Scientist: How does a small helical binder hold a site where aromatic and other greasy side chains lie among glycines and charged groups? It has to cover the nonpolar surface without stranding polar atoms away from water. The target is a DUF3303 domain-containing protein from Actinomycetes.

Target sequence: MKYAMTWTSRLGGSGEDNEKAMKRALELFSKWQPPAGTTFHQFVGRLDGEGGFAIVETDNSTELLTETMKFAPFNSFQIHPVVDMADWAQAAQQGIDFRASID

Starting minibinder: SLRDFPLLFLLQWIWAVIRRNYDEFSPEFKKEVRDFLEKVANNTGDPDIKKLAELILSYISKRD

Colleague: Every structure and outcome here comes from prediction, with no binding measured. The starting design has no reliable modelled position on the target.

Scientist: The first mutant combines F5N in the binder's first helix with F36K in its second. With no pose, neither phenylalanine has contacts to describe. What happens?

Colleague: Predicted affinity is higher, and this becomes the working design. A pose emerges, with Asn5 against target Phe40 and Phe43, and Lys36 against target Leu26. Either substitution could be responsible.

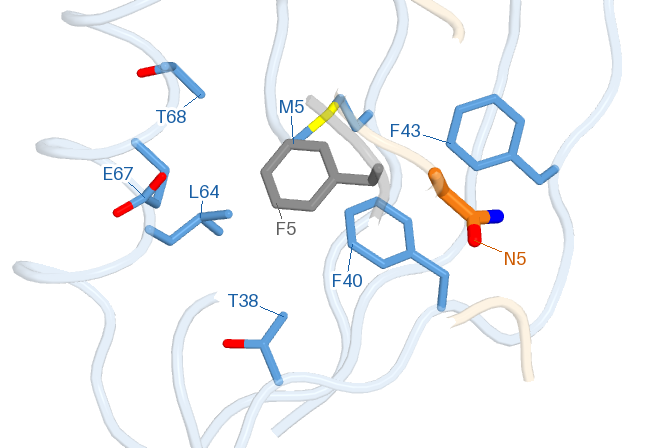
F5N near target Phe40 and Phe43, with the old side chain gray, the new one orange and target residues blue. These views use one predicted model apiece and draw its polar contacts as dashes; the text counts only contacts that most of the models share.

Scientist: What about L8R with R19N? Binder Leu8 rests on target Phe43, and Arg19 forms a salt bridge with target Glu50.

Colleague: Predicted affinity is far lower, and no dependable pose remains. The pair puts charge beside an aromatic ring and removes an ion pair, so the blame can't be assigned.

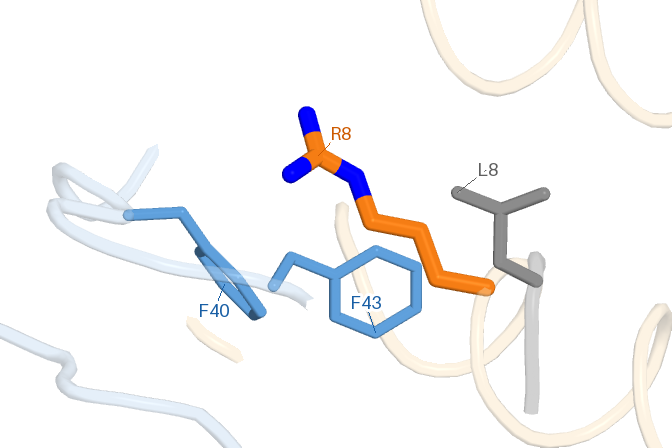
L8R beside target Phe40 and Phe43.

Scientist: Next come S1T and L10K. The binder's terminal Ser1 touches target Thr39, while Leu10 sits among target Ala25, Leu28, Phe29, Phe71 and Phe74.

Colleague: This mutant has much lower predicted affinity and can't be placed with confidence. Burying lysine's charge in that greasy pocket is the likelier cause, though S1T isn't tested separately.

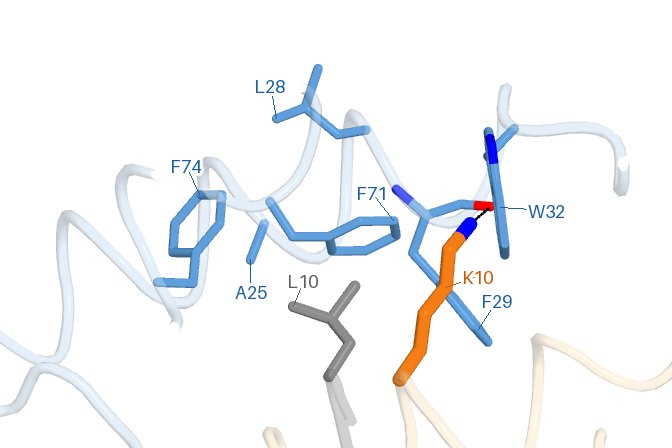
L10K among target Ala25, Leu28, Phe29, Phe71 and Phe74.

Scientist: And F9M? Binder Phe9, in the first helix, contacts target Trp7, Phe43, Phe71 and Phe77.

Colleague: Predicted affinity is far higher, so Met9 is carried forward. It keeps Trp7, Phe43 and Phe77 and trades Phe71 for Asn75, while binder Ile49 gains target Phe29. A flexible, nonpolar chain probably fits among these rings more easily than another rigid ring.

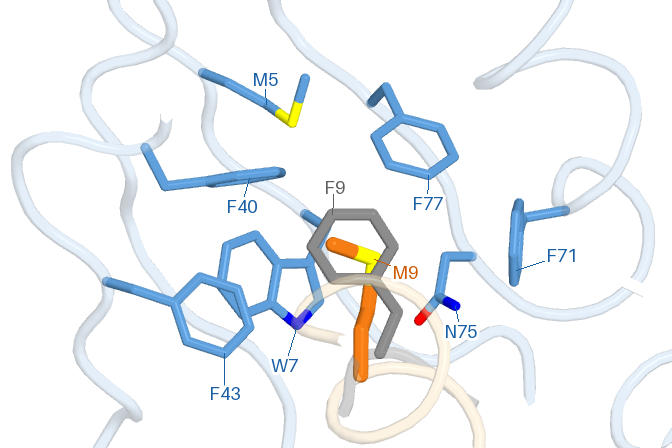
F9M among target Trp7, Phe43, Phe71, Asn75 and Phe77.

Scientist: What does R19H do, given binder Arg19's salt bridge to target Glu50?

Colleague: It leaves predicted affinity about the same, and Arg19 stays. His19 has no steady partner, and binder Arg20 loses its bridge to Glu50 too. These ion pairs seem to add little, which casts more suspicion on L8R in the earlier pair.

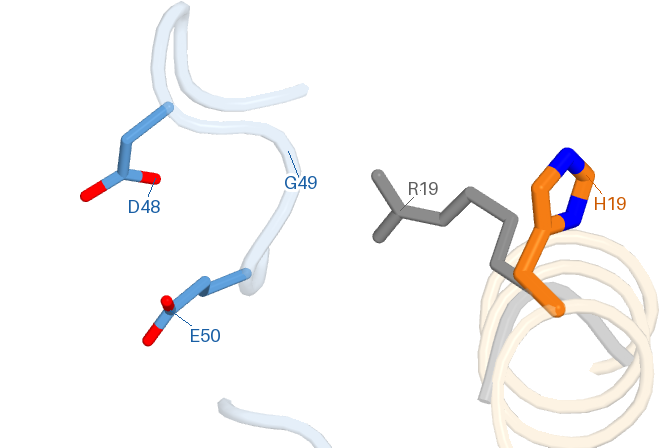
R19H near target Asp48, Gly49 and Glu50.

Scientist: E24K reverses a charge at the end of the first helix, where binder Glu24 only grazes target Gly15. Does it matter?

Colleague: Predicted affinity is essentially unchanged, so Glu24 remains. Lys24 makes no lasting contact, and a few others lapse, including binder Asn21's hydrogen bond to target Asn18. The position probably faces mostly water.

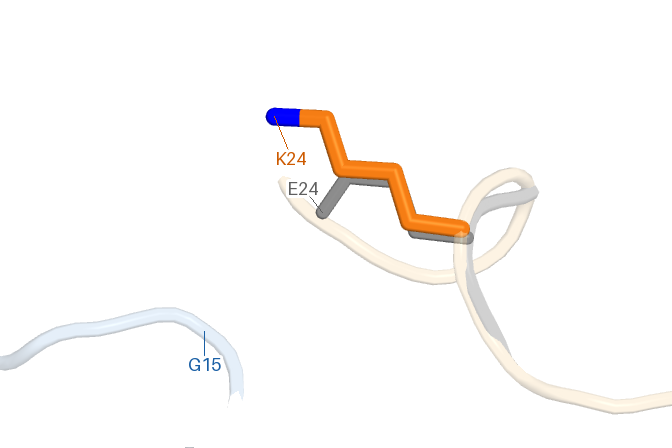
E24K near target Gly15.

Scientist: Consider P6F with L10F. Binder Pro6 lies against target Trp32, Phe40 and Phe71, and Leu10 still occupies its pocket.

Colleague: The pair gives lower predicted affinity. Binder Phe6 loses Phe71, and Phe10 gains target Leu26 but loses Leu28, Phe71 and Phe74. Binder Arg3 picks up contacts as Leu7, Leu11 and Ile14 shed some, suggesting that the added bulk shifts the helix.

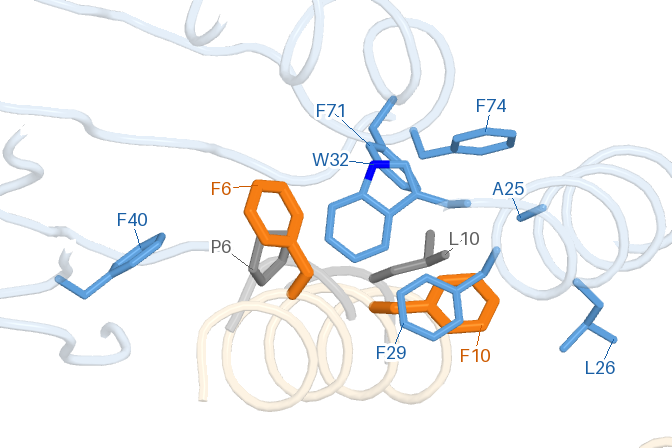
P6F and L10F near target Ala25, Phe29, Trp32, Phe40 and Phe71.

Scientist: How about Q12L? Binder Gln12 hydrogen-bonds to target Trp7 and the backbone of Gly51, and lies over Gly49 and Gly51.

Colleague: With leucine, predicted affinity is lower. It holds no consistent contact. Glycines leave backbone accessible, and an amide can pair with it where a hydrocarbon cannot, which likely explains the loss.

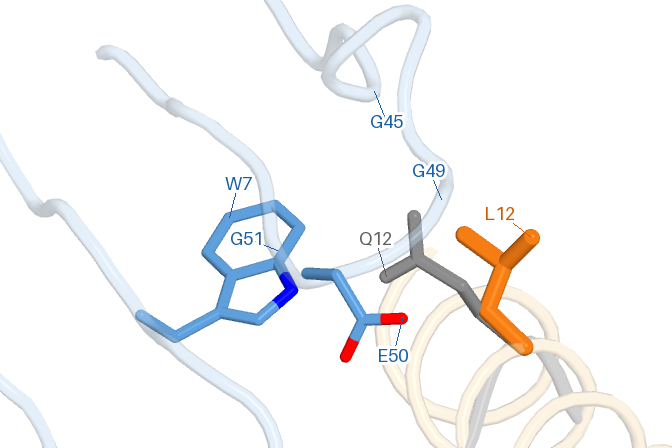
Q12L near target Trp7, Gly49 and Gly51.

Scientist: Then L11P, midway along the first helix, where binder Leu11 leans on target Phe29?

Colleague: Far lower predicted affinity results, with no trustworthy pose. Proline lacks the backbone NH needed mid-helix, so it probably distorts the main binding helix.

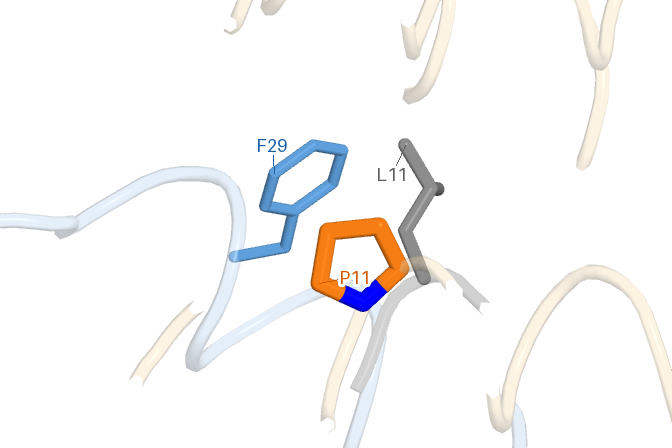
L11P beside target Phe29.

Scientist: Another mutant joins D4N and P6V. Binder Asp4 brushes target Trp32 and Pro34, and Pro6 sits on Trp32, Phe40 and Phe71.

Colleague: Predicted affinity comes out lower. Asn4 has no stable contact, and Val6 exchanges Phe40 for target Phe29. Binder Leu2 gains contacts around target Pro34, but Leu10 loses Leu28 and Phe71. The helix may sit differently through either substitution.

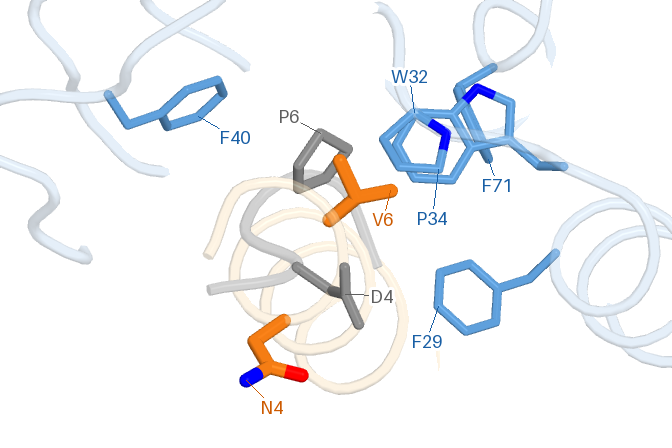
D4N and P6V near target Phe29, Trp32, Pro34, Phe40 and Phe71.

Scientist: K36F restores the binder's original residue where Lys36 touches target Leu26. What follows?

Colleague: Higher predicted affinity, making this the working design. Phe36 also meets Leu26, and a ring plausibly suits leucine better than a charged chain does. Binder Arg3 gains a hydrogen bond to target Phe29's backbone, while Pro6 gives up Phe40 and Phe71. In hindsight, F5N probably drove the first gain.

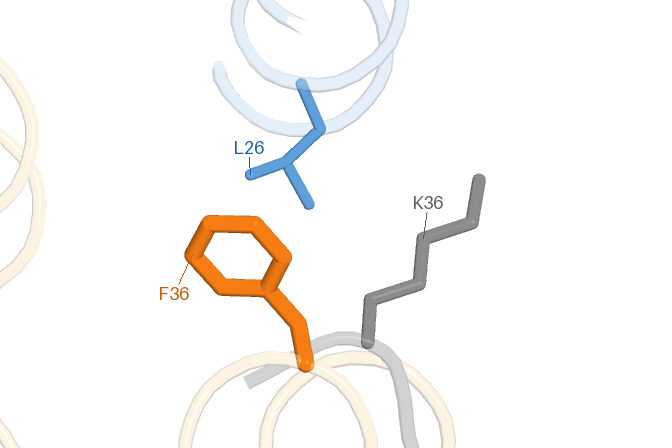
K36F beside target Leu26.

Scientist: What about P6M alone? Binder Pro6 now contacts just target Trp32.

Colleague: Predicted affinity is much lower. Met6 keeps Trp32 and adds Phe71, but Arg3's backbone hydrogen bond to target Phe29 goes, as does binder Trp13's contact with target Ala25. Proline is well suited to a helix's first turn and may set its shape here, consistent with both earlier mutants that replace it.

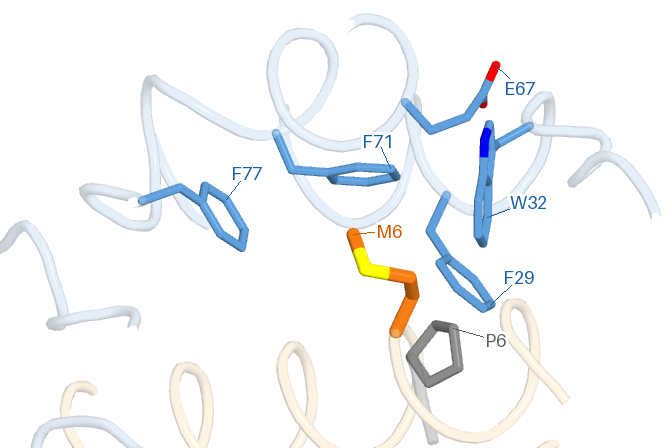
P6M near target Phe29, Trp32 and Phe71.

Scientist: Take Q12R with F36L. Binder Gln12 bonds to target Trp7 and Gly51, and Phe36 covers target Leu26.

Colleague: Together they make predicted affinity far lower, and the pose becomes uncertain. Arginine may be too long for glutamine's niche, or leucine may cover Leu26 less well. This mutant can't separate the two.

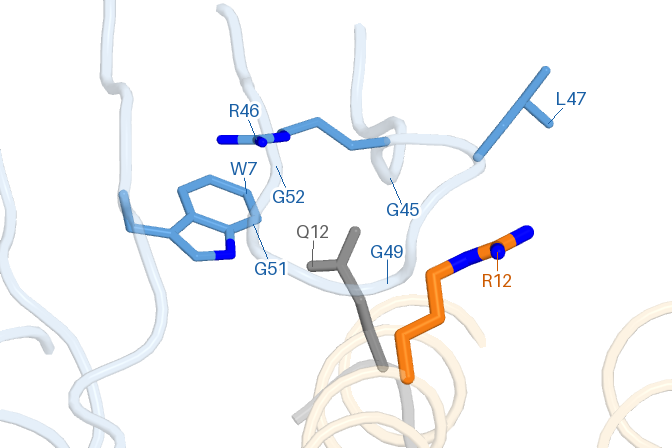
Q12R near target Trp7, Gly49 and Gly51.

Scientist: And E24I with F29V? Binder Glu24 touches target Gly15, and the binder's own Phe29, in its second helix, spans target Glu19, Met22 and Lys23.

Colleague: Predicted affinity ends up much lower, without a credible pose. Since position 24 tolerates lysine, I suspect the loss of the ring, as valine is too short to cover the same surface. Isoleucine may contribute too.

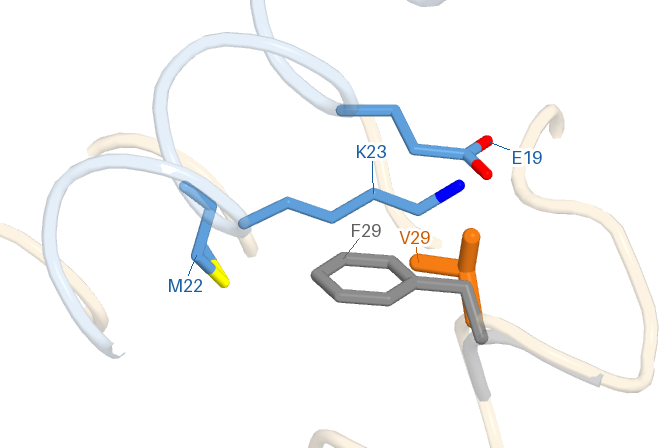
F29V laid onto the earlier design's pose, by target Glu19, Met22 and Lys23.

Scientist: Now N5H and W13Y. Binder Asn5 contacts target Phe40 and Phe43. Trp13 touches target Ser9, Ala21, Met22, Ala25 and Phe74, and hydrogen-bonds to the backbones of Arg10 and Phe74.

Colleague: Predicted affinity is higher, and both enter the working design. His5 keeps both phenylalanines, Tyr13 retains only Met22, Ala25 and Phe74, and binder Met9 trades target Phe77 for Phe40. Histidine may suit its aromatic neighbours, or the smaller tyrosine may ease the fit. The contacts don't settle it.

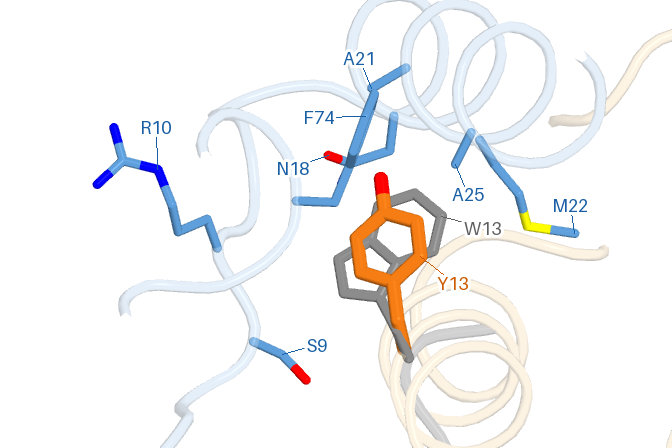
W13Y among target Ser9, Arg10, Ala21, Met22, Ala25 and Phe74.

Scientist: What happens with L7E, where binder Leu7 rests against target Phe29?

Colleague: Glutamate brings far lower predicted affinity. It still reaches Phe29, but binder Arg3 loses its packing and hydrogen bond there, despite some contacts gained elsewhere. A carboxylate against that ring probably sheds water without gaining a partner.

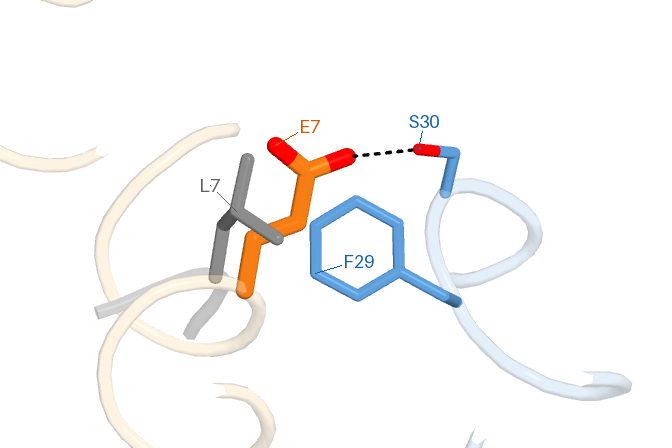
L7E beside target Phe29 and Ser30.

Scientist: And R20T? Binder Arg20 contacts target Leu11 and pairs with Glu50.

Colleague: There is no appreciable change in predicted affinity, and Arg20 is kept. Thr20 just skims Leu11 and lacks the salt bridge. As at position 19, water probably competes well for these charges.

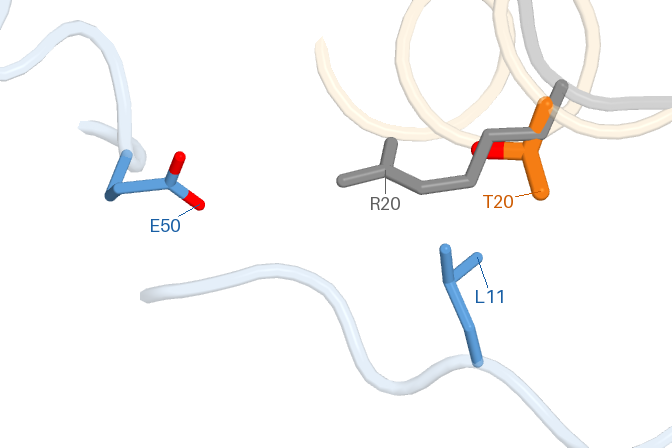
R20T near target Leu11 and Glu50.

Scientist: H5A trims the binder side chain lying on target Phe40 and Phe43. How does it fare?

Colleague: Its predicted affinity is lower. Ala5 still touches both, but a methyl presumably covers them less fully, and binder Arg3 loses a hydrogen bond to target Trp32's backbone. This supports histidine over alanine without showing that it beats asparagine.

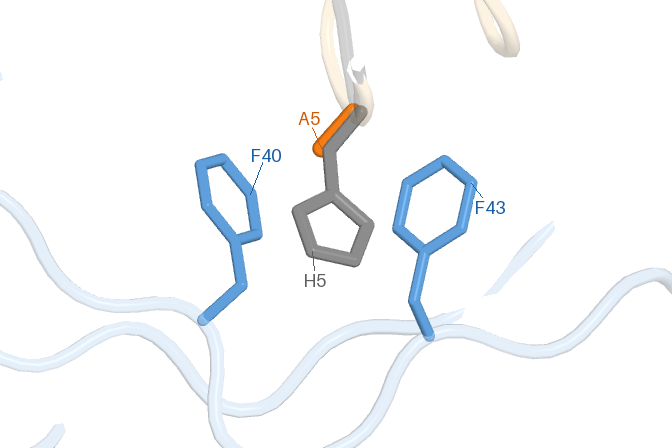
H5A beside target Phe40 and Phe43.

Scientist: What of I14L with R20N? Binder Ile14 contacts target Met22, and Arg20 has Leu11 and Glu50.

Colleague: Predicted affinity stays about level, so neither is adopted. Leu14 keeps Met22 and adds target Leu26, while Asn20 hardly reaches Leu11. Position 14 remains nonpolar, and the salt bridge again looks dispensable.

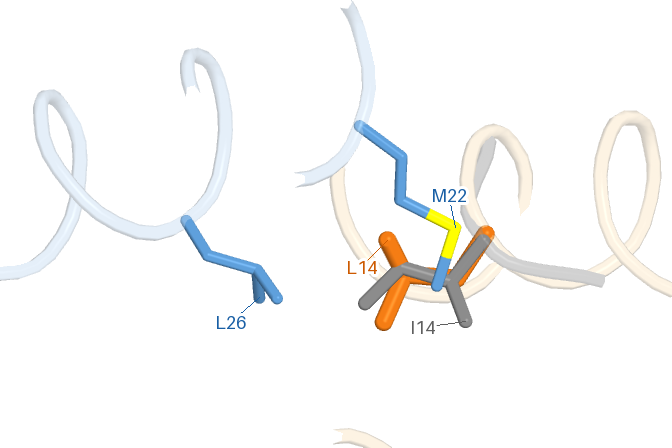
I14L beside target Met22 and Leu26.

Scientist: Which design is best overall?

Colleague: The one carrying F5H, F9M and W13Y relative to the start. It has a confidently modelled interface and far higher predicted affinity.

Final minibinder: SLRDHPLLMLLQYIWAVIRRNYDEFSPEFKKEVRDFLEKVANNTGDPDIKKLAELILSYISKRD

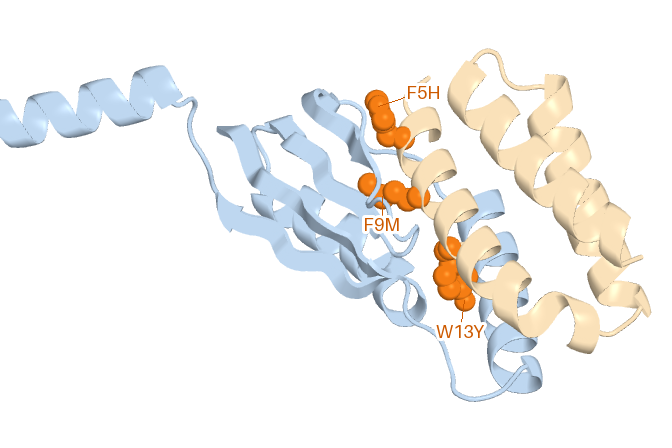
The final complex, target pale blue and binder pale orange, with side chains that differ from the start as orange spheres.

Scientist: So what does this target want from a binder?

Colleague: The predictions favor an unbroken helix with well-fitted, mostly nonpolar side chains. They prefer flexible Met9 among target Trp7, Phe40 and Phe43, His5 on those same phenylalanines, Pro6 at Trp32, and Leu7 against target Phe29. Binder Gln12 supplies an amide for target Trp7 and Gly51, and Phe36 a ring for target Leu26. Paired substitutions point less firmly to leucines at binder positions 8 and 10, and to rings at 13 and 29 around target Met22.

Binder positions 19, 20 and 24 look tolerant. The things to avoid are charge against the aromatic surface, proline in mid-helix, replacing Pro6 or Gln12, and assuming that more contacts mean higher predicted affinity.